Mutating a nanobody against a helical site on an AraC/XylS-type domain

The site posed a problem of mixed chemistry: along a few helices and their connecting loops, glutamates sat beside leucines, aromatic rings and neutral amides. A binder had to cover the greasy parts without stripping water from charged groups it could not pair. The target was an HTH AraC/XylS-type domain-containing protein from Weeksellaceae, and the binder a 113-residue nanobody. All structures and outcomes here were computed, and none was checked by experiment.

Target sequence: MSSDIFSLQKSETHQKNIRCIRRKLKTNPPIAPVQTLEILPPANPIPDKKIYDEILQKLETFEAELGFTEKGITLKKLSEKLDTNSKYLSQVINEKKNISFSKYIAELRINYITQLMYNDKKILNLTVESLAEKCGIPSRQNFSDLFLEINGIRPTDFIKNEKKNKNITNV

Starting nanobody: QVQLQESGGGLVQPGGSLRLSCAASGTTLSVGTQGWYRQAPGKERELVASILYDGRIHYAESVEGRFTISRDNVKNTLYLQMNSLKPEDTAMYYCRDQVKKSWGQGTQVTVSS

This is the structural model for those sequences.
């Protein structure tokens, strides 16, 4: 089998993934995950609309302060910081974002570092270990796996493509 | 070493307007996340507005529709346009770089009849 054909297909896939990342980065992230009418409302035990809305506002502040870049965030620790309990916090995240707490934090961290890598040429010179630490993920391997899962491309390949696209010449 | 310098505060009548500025050095605002906070006497410091790394803008419920956060990437300056000011907006206003966790010195806003 020709390695040239395989290499060209891999390159095209990387460019498609970069365009998808750029499209995601240009849109204001929606608070609601999906607005289609085909999504059934959950048989939801969410207790109080007032409590639900208070937790949402605290989550928005948490995101706006980049709180997710702190190491060691757990559902319990965050619920204590937000003056609520883990059950309510988990329910609000699951209901509003349609994902688990751990996935919610991972997506925030990966989207944050991806945006920095896209917009700041100096960030592209950091090691993968430093990028992981900067977004609050303690393991380089876990960071690489999450980055691939969320962006469809490994961090090293993303960096290579972004340096090529930006025509970076060590300025 | 990040340095943030707020200006533009002052005394204004209810219903009036002010524009706060935060000049930054040692950091590039365009690729970061910044916020305006305020602290009224006897109250905790609270986030008023934030502009995030991905372009999202967040406002506290109490100021939404009246305040506008923006930044000028050429001047490396963060702004808070405050319209329809109310006495409860009286506070010391601070800018913060959320990435470096650096604070400015603050600028006083007083809204009184």
């Amino acid at each position: 089998m020709s390695s040239d054909i395989f290499s060209l297909q891999k390159s095209e896939t990387h460019q498609k993934n970069i365009r998808c990342i750029r499209r995601k980065l240009k849109t204001n992230p929606p608070i609601a995950p999906v607005q289609t009418l085909e999504i059934l409302p959950p048989a939801n035990p969410i207790p109080d609309k007032k409590i639900y809305d208070e937790i949402l506002q605290k989550l928005e502040t948490f995101e706006a302060e980049l709180g997710f870049t702190e190491k060691g965030i757990t559902l319990k620790k965050l619920s204590e910081k937000l003056d609520t309990n883990s059950k309510y916090l988990s329910q609000v995240i699951n209901e509003k974002k349609n994902i688990s707490f751990s996935k919610y934090i991972a997506e925030l961290r990966i989207n944050y570092i991806t945006q920095l890598m896209y917009n700041d040429k100096k960030i592209l010179n950091l090691t993968v270990e430093s990028l992981a630490e900067k977004c609050g993920i303690p393991s380089r391997q876990n960071f690489s796996d999450l980055f691939l899962e969320i962006n469809g491309i490994r961090p090293t390949d993303f960096i290579k493509n972004e340096k090529k696209n930006k025509n970076i010449t060590n300025v | 070493q990040v340095q943030l310098q707020e200006s533009g505060g002052g005394l204004v009548q209810p219903g009036g307007s002010l524009r706060l500025s935060c000049a930054a050095s040692g950091t590039t605002l365009s690729v970061g996340t910044q916020g305006w906070y305020r602290q009224a006497p006897g109250k905790e410091r609270e986030l008023v507005a934030s502009i995030l790394y991905d372009g999202r803008i967040h406002y506290a419920e109490s100021v939404e529709g009246r305040f506008t956060i923006s930044r000028d990437n050429v001047k490396n300056t963060l702004y808070l346009q405050m319209n329809s000011l109310k006495p409860e907006d009286t506070a010391m206003y601070y800018c913060r770089d959320q990435v470096k966790k650096s604070w400015g010195q603050g600028t006083q806003v007083t809204v009184s009849s």

Numbering ran sequentially along each chain, without an antibody scheme. Each step mutated the incumbent, the best nanobody so far, so mutated residues always belong to the binder and the partners they touch to the target.

The first step combined Y53N and R56H in CDR2. Tyr53 had rested against the target's Leu66, Tyr112 and Gln115, with a backbone hydrogen bond to Gln115, while Arg56 had touched Asn28 and formed a salt bridge with Glu63. The pair appeared highly detrimental to predicted binding, and the starting design stayed. The variant could not be placed reliably. Asparagine offers little of a ring's surface, and histidine is shorter than arginine and mostly neutral, so either loss could have been responsible.

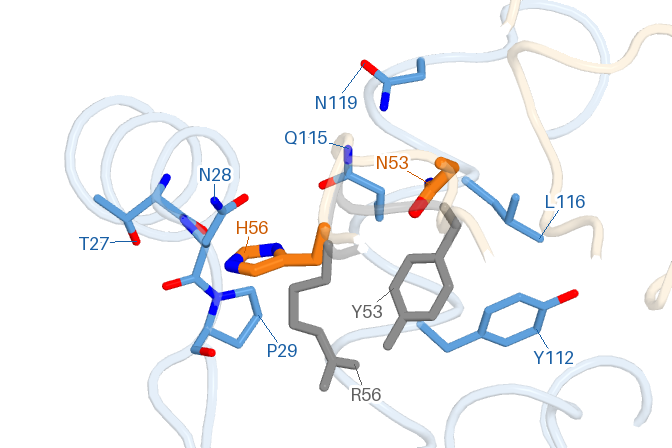
Y53N and R56H overlaid on the incumbent's pose near Asn28, Tyr112 and Gln115, with old side chains gray, new ones orange and target residues blue. The close-ups each come from a single predicted structure, whose polar contacts are dashed; the discussion ignores those that don't recur across predictions.

Next came S50Y and L52I, also in CDR2. Both old residues had met the target's Ala64, Ser50 by a hydrogen bond to its backbone and Leu52 by packing. Predicted affinity fell relative to the incumbent, and the pair was dropped. No dependable pose emerged. A tyrosine may have been too large for a position so near the target's backbone, though the branching of isoleucine could also have mattered.

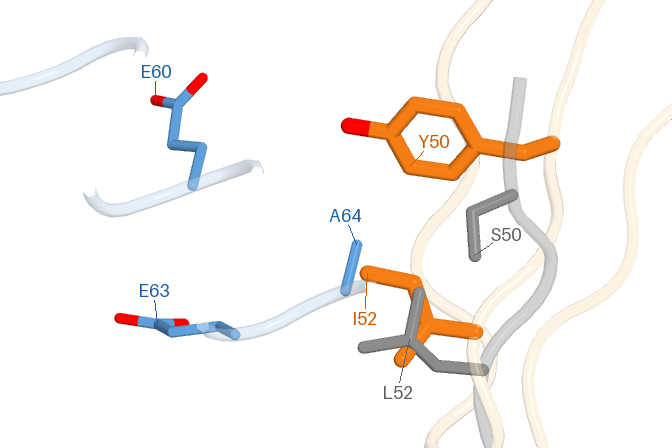
S50Y and L52I beside the target's Glu60, Glu63 and Ala64.

The third step made T28D and V31F in CDR1. Thr28 had no lasting contact, and Val31 had lain against the target's Asn119 and Asp120. Binding was expected to be stronger, and this variant became the incumbent. Asp28 likewise stayed clear of the target, while Phe31 packed on Asn119 alone. A flat ring may have covered that amide better than valine did, but the contacts did not settle which mutation helped.

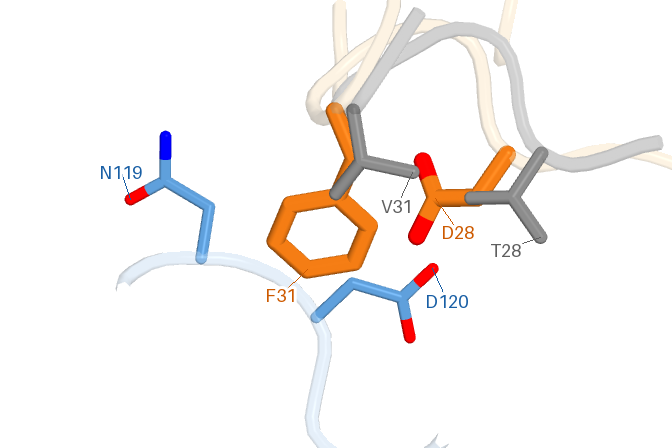
V31F and T28D, with the target's Asn119 and Asp120.

L52E and Y53L followed. Leu52 had packed on the target's Ala64, and Tyr53 in this incumbent on Leu66 and Tyr112. The model said the pair greatly weakened the interface, so neither was kept. It found no convincing placement. Glutamate would have brought a charge against a methyl group and near the target's Glu63, and leucine, though hydrophobic, lacks tyrosine's reach and flat face.

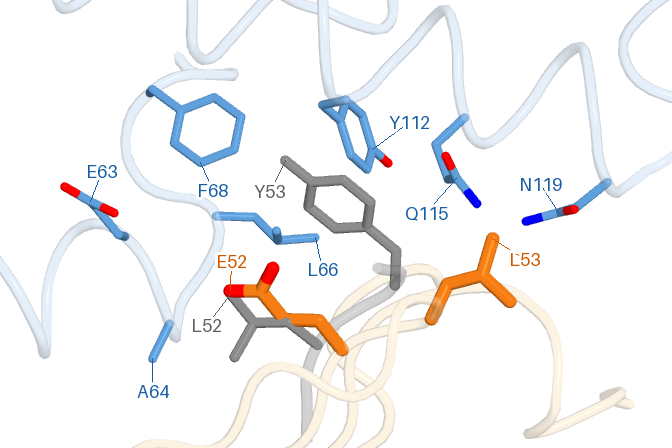
L52E and Y53L overlaid on the incumbent's pose near Glu63, Ala64, Leu66 and Tyr112.

The fifth step paired T33I in CDR1 with S50G. Thr33 had touched the target's Leu66, and Ser50 still held its hydrogen bond to the Ala64 backbone. Together they strengthened predicted binding and were carried forward. Ile33 reached both Leu66 and Tyr112, while Gly50 made no steady contact. Elsewhere, the binder's Tyr53 traded Leu66 for Asn111, His58 gained a hydrogen bond to Thr61, and Arg56 drew near the like charge of the target's Lys97. The serine's hydrogen bond was evidently dispensable here, and removing its side chain may have let CDR2 settle differently.

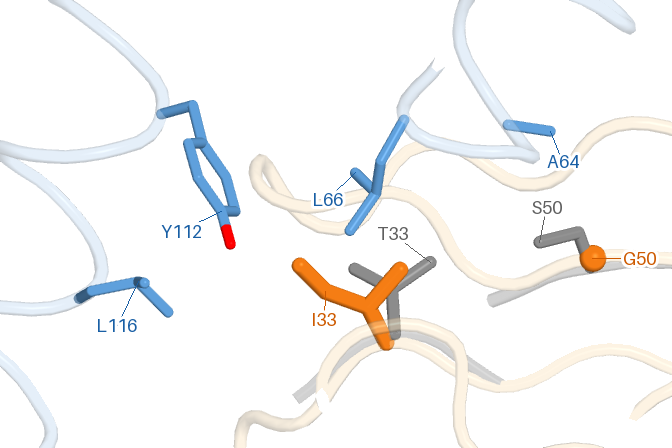
T33I and S50G with the target's Ala64, Leu66 and Tyr112.

Then came I33S and H58K. Ile33 had covered the target's Leu66 and Tyr112, and His58 in CDR2 had packed on Glu60, Thr61 and Ala64, hydrogen bonding to the glutamate and threonine. When the pair was modeled, the complex was strongly destabilized, and the incumbent stood. The pose became uncertain. Serine gave up nonpolar surface, and lysine, despite a charge suited to Glu60, probably could not reproduce the compact ring's packing and bonding.

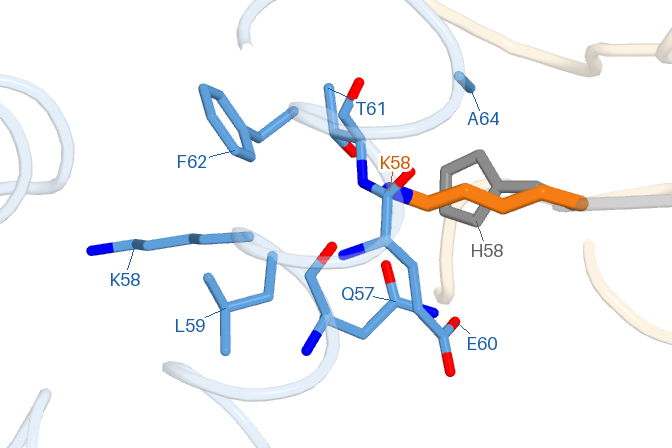
H58K overlaid on the incumbent's pose near Glu60, Thr61 and Ala64.

The seventh step joined L52I to V99E in CDR3. Leu52 had sat on the target's Ala64, and Val99 had only grazed Leu66, Tyr112 and Lys134. The combination appeared detrimental to predicted binding and was set aside. Ile52 still touched Ala64, and Glu99 made a hydrogen bond to Tyr112, packing with Leu116 and a salt bridge to Lys134. The binder's Arg56 moved away from Lys97, but its Gln98 lost a hydrogen bond to the Ala64 backbone. The attractive new contacts were not enough, perhaps because isoleucine, branched nearer its backbone, fitted Ala64 less well.

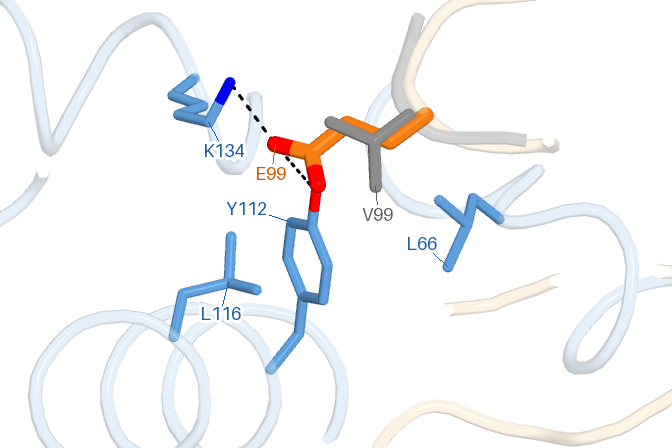
V99E among the target's Leu66, Tyr112, Leu116 and Lys134.

I33Y and Q98W came next. Ile33 had contacted the target's Leu66 and Tyr112, and Gln98 in CDR3 had packed on Leu66 while bonding to the Ala64 backbone. Computed affinity fell steeply, and both mutations were discarded. No trustworthy pose was obtained. Two large rings aimed at the same leucine plausibly overcrowded it, and tryptophan also removed the glutamine's amide.

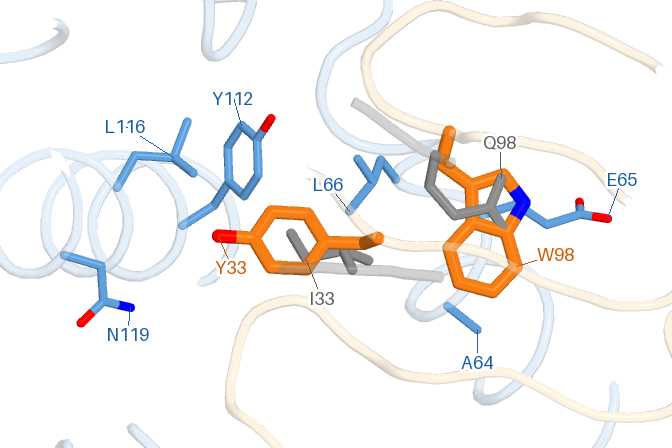
I33Y and Q98W near the target's Ala64, Glu65, Leu66 and Tyr112.

The ninth step tried L52Y and V99F, replacing the leucine on the target's Ala64 and the valine that brushed Leu66, Tyr112 and Lys134. Expected binding was much weaker than the incumbent's, so nothing changed. The model could not seat the variant with confidence. Added bulk at either position may have held the surfaces apart.

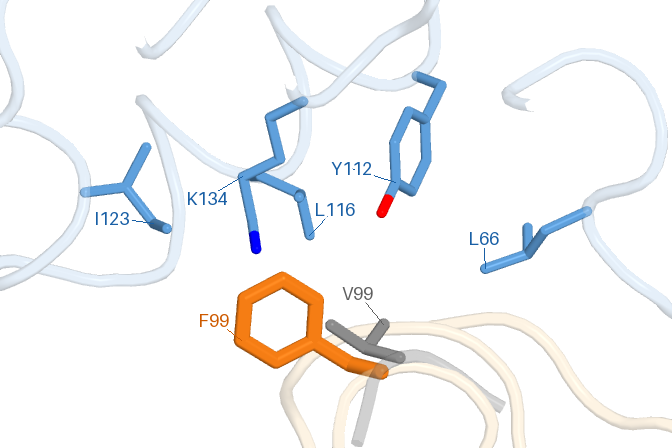
V99F overlaid on the incumbent's pose near Leu66, Tyr112 and Lys134.

F31M and L52F were then made together. Phe31 had packed on the target's Asn119, and Leu52 on Ala64. According to the model the interface was much weakened, and the pair was rejected. Met31 kept Asn119, and Phe52 touched Glu63 as well as Ala64. However, the binder's Tyr53 lost Asn111 and Tyr112, while Arg56 left the vicinity of Lys97. The larger residue at 52 may have levered its neighbor off the helix, though a cost from methionine could not be excluded.

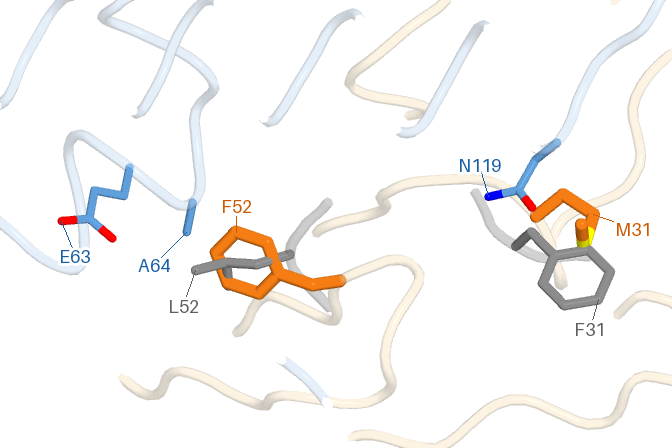
L52F and F31M with the target's Glu63, Ala64 and Asn119.

The eleventh step was L52H with V99L. Again Leu52 had rested on the target's Ala64, with Val99 at the fringe of Leu66, Tyr112 and Lys134. These mutations sharply weakened predicted binding and were not retained. With no reliable pose the cause stayed open, but a polar ring seemed a poor match for alanine's methyl group.

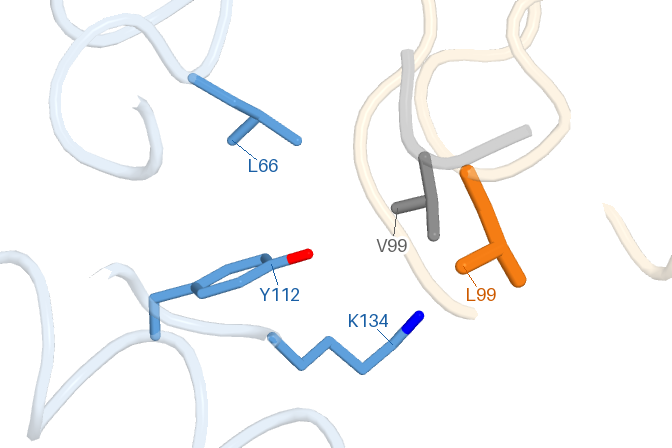
V99L overlaid on the incumbent's pose near Leu66, Tyr112 and Lys134.

Y53S and H58S followed. Tyr53 had by now lain among the target's Phe68, Leu108, Asn111 and Tyr112, and His58 against Glu60, Thr61 and Ala64. In the model the complex was severely destabilized, leaving the incumbent in place. The binding geometry was no longer well defined. Serines probably could not fill the space vacated by either ring.

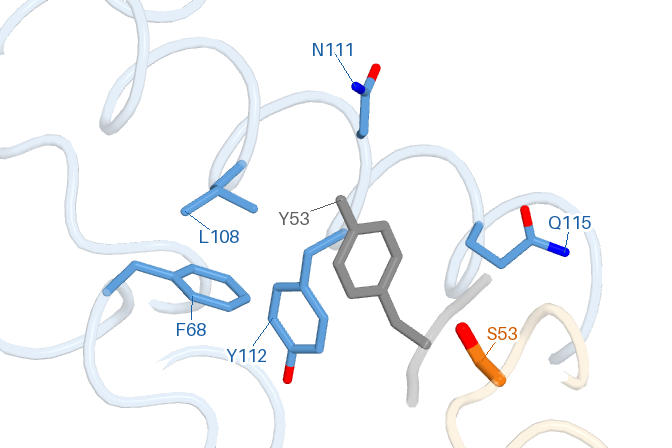
Y53S overlaid on the incumbent's pose near Phe68, Leu108, Asn111 and Tyr112.

The thirteenth step combined I33T, restoring the original residue, with V99E. Ile33 had packed on the target's Leu66 and Tyr112, which Val99 had only skimmed along with Lys134. The pair appeared beneficial to predicted binding and gave a new incumbent. Thr33 touched only Leu66, and Glu99 packed on Leu66 and Tyr112, without the salt bridge seen earlier. The binder's Tyr53 returned from Asn111 to Leu66, Gln98 gained packing on Glu65, Arg56 withdrew from Lys97, and His58 lost its packing on Thr61. Glutamate's methylenes may have taken over the Tyr112 contact from isoleucine. Since V99E had lost when paired with L52I, its value seemed to depend on the surrounding residues.

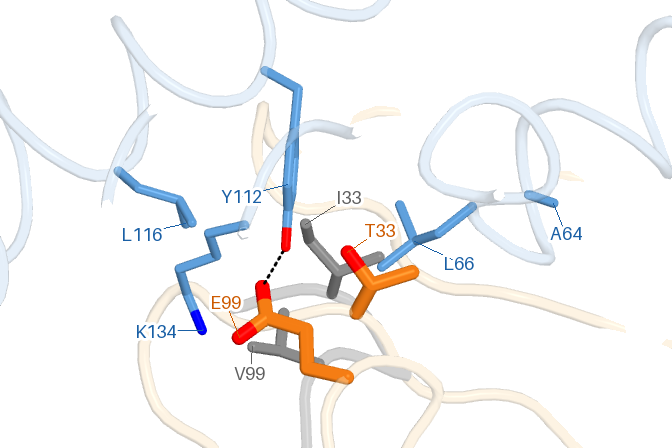
V99E and I33T with the target's Leu66, Tyr112, Leu116 and Lys134.

Next were F31T and Q98N. Phe31 had covered the target's Asn119, and Gln98 had lain along Glu65 and Leu66. Predicted affinity dropped below the incumbent's, and the mutations were abandoned. Thr31 touched Asn119 and Asp120, Asn98 kept Leu66 and bonded to the Ala64 backbone, and the binder's Tyr53 gained a backbone hydrogen bond to Asn119. Against this, His58 lost its bond to Thr61 and Glu99 its packing on Leu66. The new hydrogen bonds apparently did not repay the losses that came with two smaller side chains.

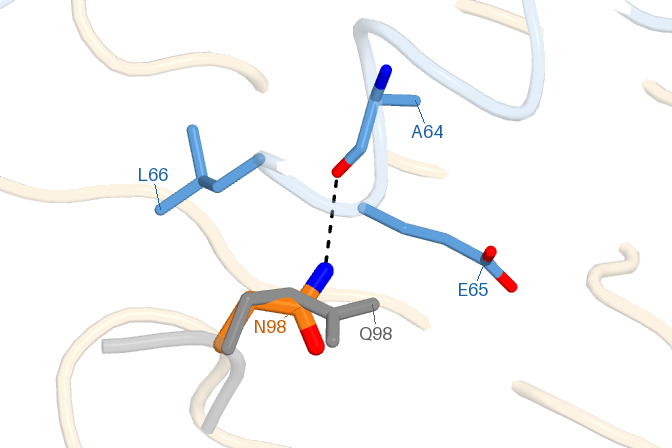
Q98N beside the target's Ala64, Glu65 and Leu66.

The fifteenth step made L52N and Y53V. Leu52 had met the target's Ala64, and Tyr53 had spanned Leu66, Phe68, Tyr112 and Gln115. Binding was expected to be far weaker, and the incumbent was kept. The pose shifted: Asn52 had no stable partner, Val53 lay on Gln115 and Leu116, and the binder's Phe31 picked up Asp120. Both the Arg56 salt bridge to Glu63 and the His58 bond to Thr61 disappeared, suggesting that the two replaced residues had held the rest of CDR2 in register.

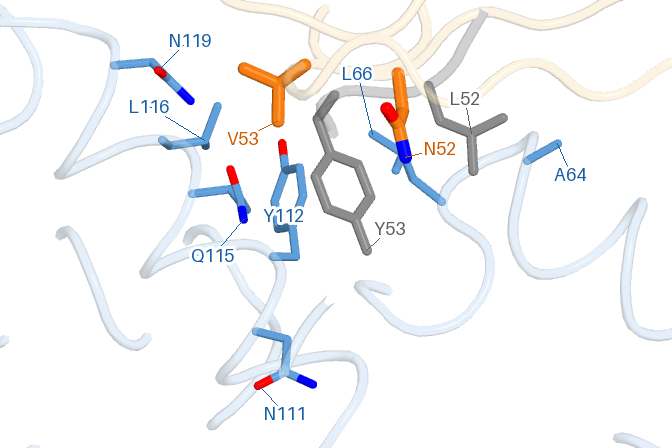
Y53V and L52N with the target's Ala64, Tyr112, Gln115 and Leu116.

Y53K was then paired with K101H in CDR3. Tyr53 had occupied the patch around the target's Leu66, Phe68, Tyr112 and Gln115, and Lys101 had formed a salt bridge with Glu70. The model indicated a greatly weakened interface, and the pair was not adopted. No credible pose remained. Lysine would have put a charge on a largely nonpolar patch, while histidine probably gave up the ion pair.

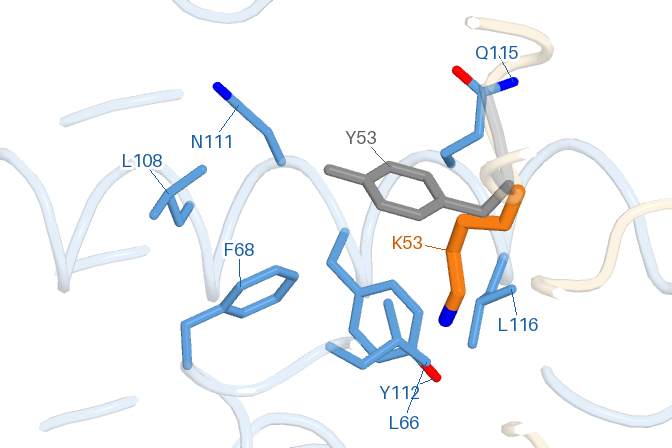
Y53K overlaid on the incumbent's pose near Leu66, Phe68, Tyr112 and Gln115.

The best design was the incumbent from the thirteenth step, carrying T28D, V31F, S50G and V99E. Its interface was confidently modeled, and its predicted binding was far better than the starting design's.

Final nanobody: QVQLQESGGGLVQPGGSLRLSCAASGTDLSFGTQGWYRQAPGKERELVAGILYDGRIHYAESVEGRFTISRDNVKNTLYLQMNSLKPEDTAMYYCRDQEKKSWGQGTQVTVSS

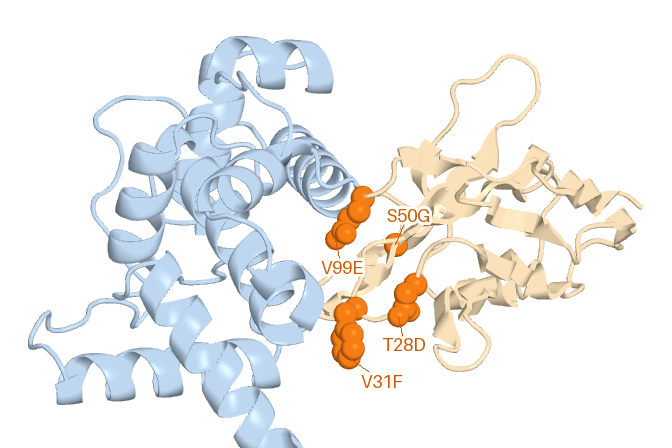
The whole final complex, with the target pale blue, the nanobody pale orange and side chains that differ from the start as orange spheres.

The predictions favored a binder built around the target's Ala64, Leu66 and Tyr112. Leu52 sat on Ala64, and the ring of Tyr53 spanned Leu66, Phe68, Tyr112 and Gln115. Every variant that replaced either fared worse, although each carried a second mutation, so no single residue's share was isolated. Thr33, Gln98 and Glu99 surrounded Leu66 with modest bulk, Phe31 covered Asn119, and position 50 did well with no side chain.

Along the acidic stretch, the favored design offered Arg56 to Glu63, Lys101 to Glu70, and a hydrogen bond from framework Tyr37 to Glu65. His58 packed on Glu60 and Ala64 and bonded to Thr61, supported by Leu47 on Thr61 and the Tyr59 backbone bonding to Gln57. The predictions argued against large rings at binder positions 33, 50, 52, 98 and 99, polar residues at 52, nonaromatic ones at 53, and giving up His58 or the positive charges at 56 and 101. They also cautioned against valuing a new hydrogen bond or salt bridge without checking what the neighboring residues had lost.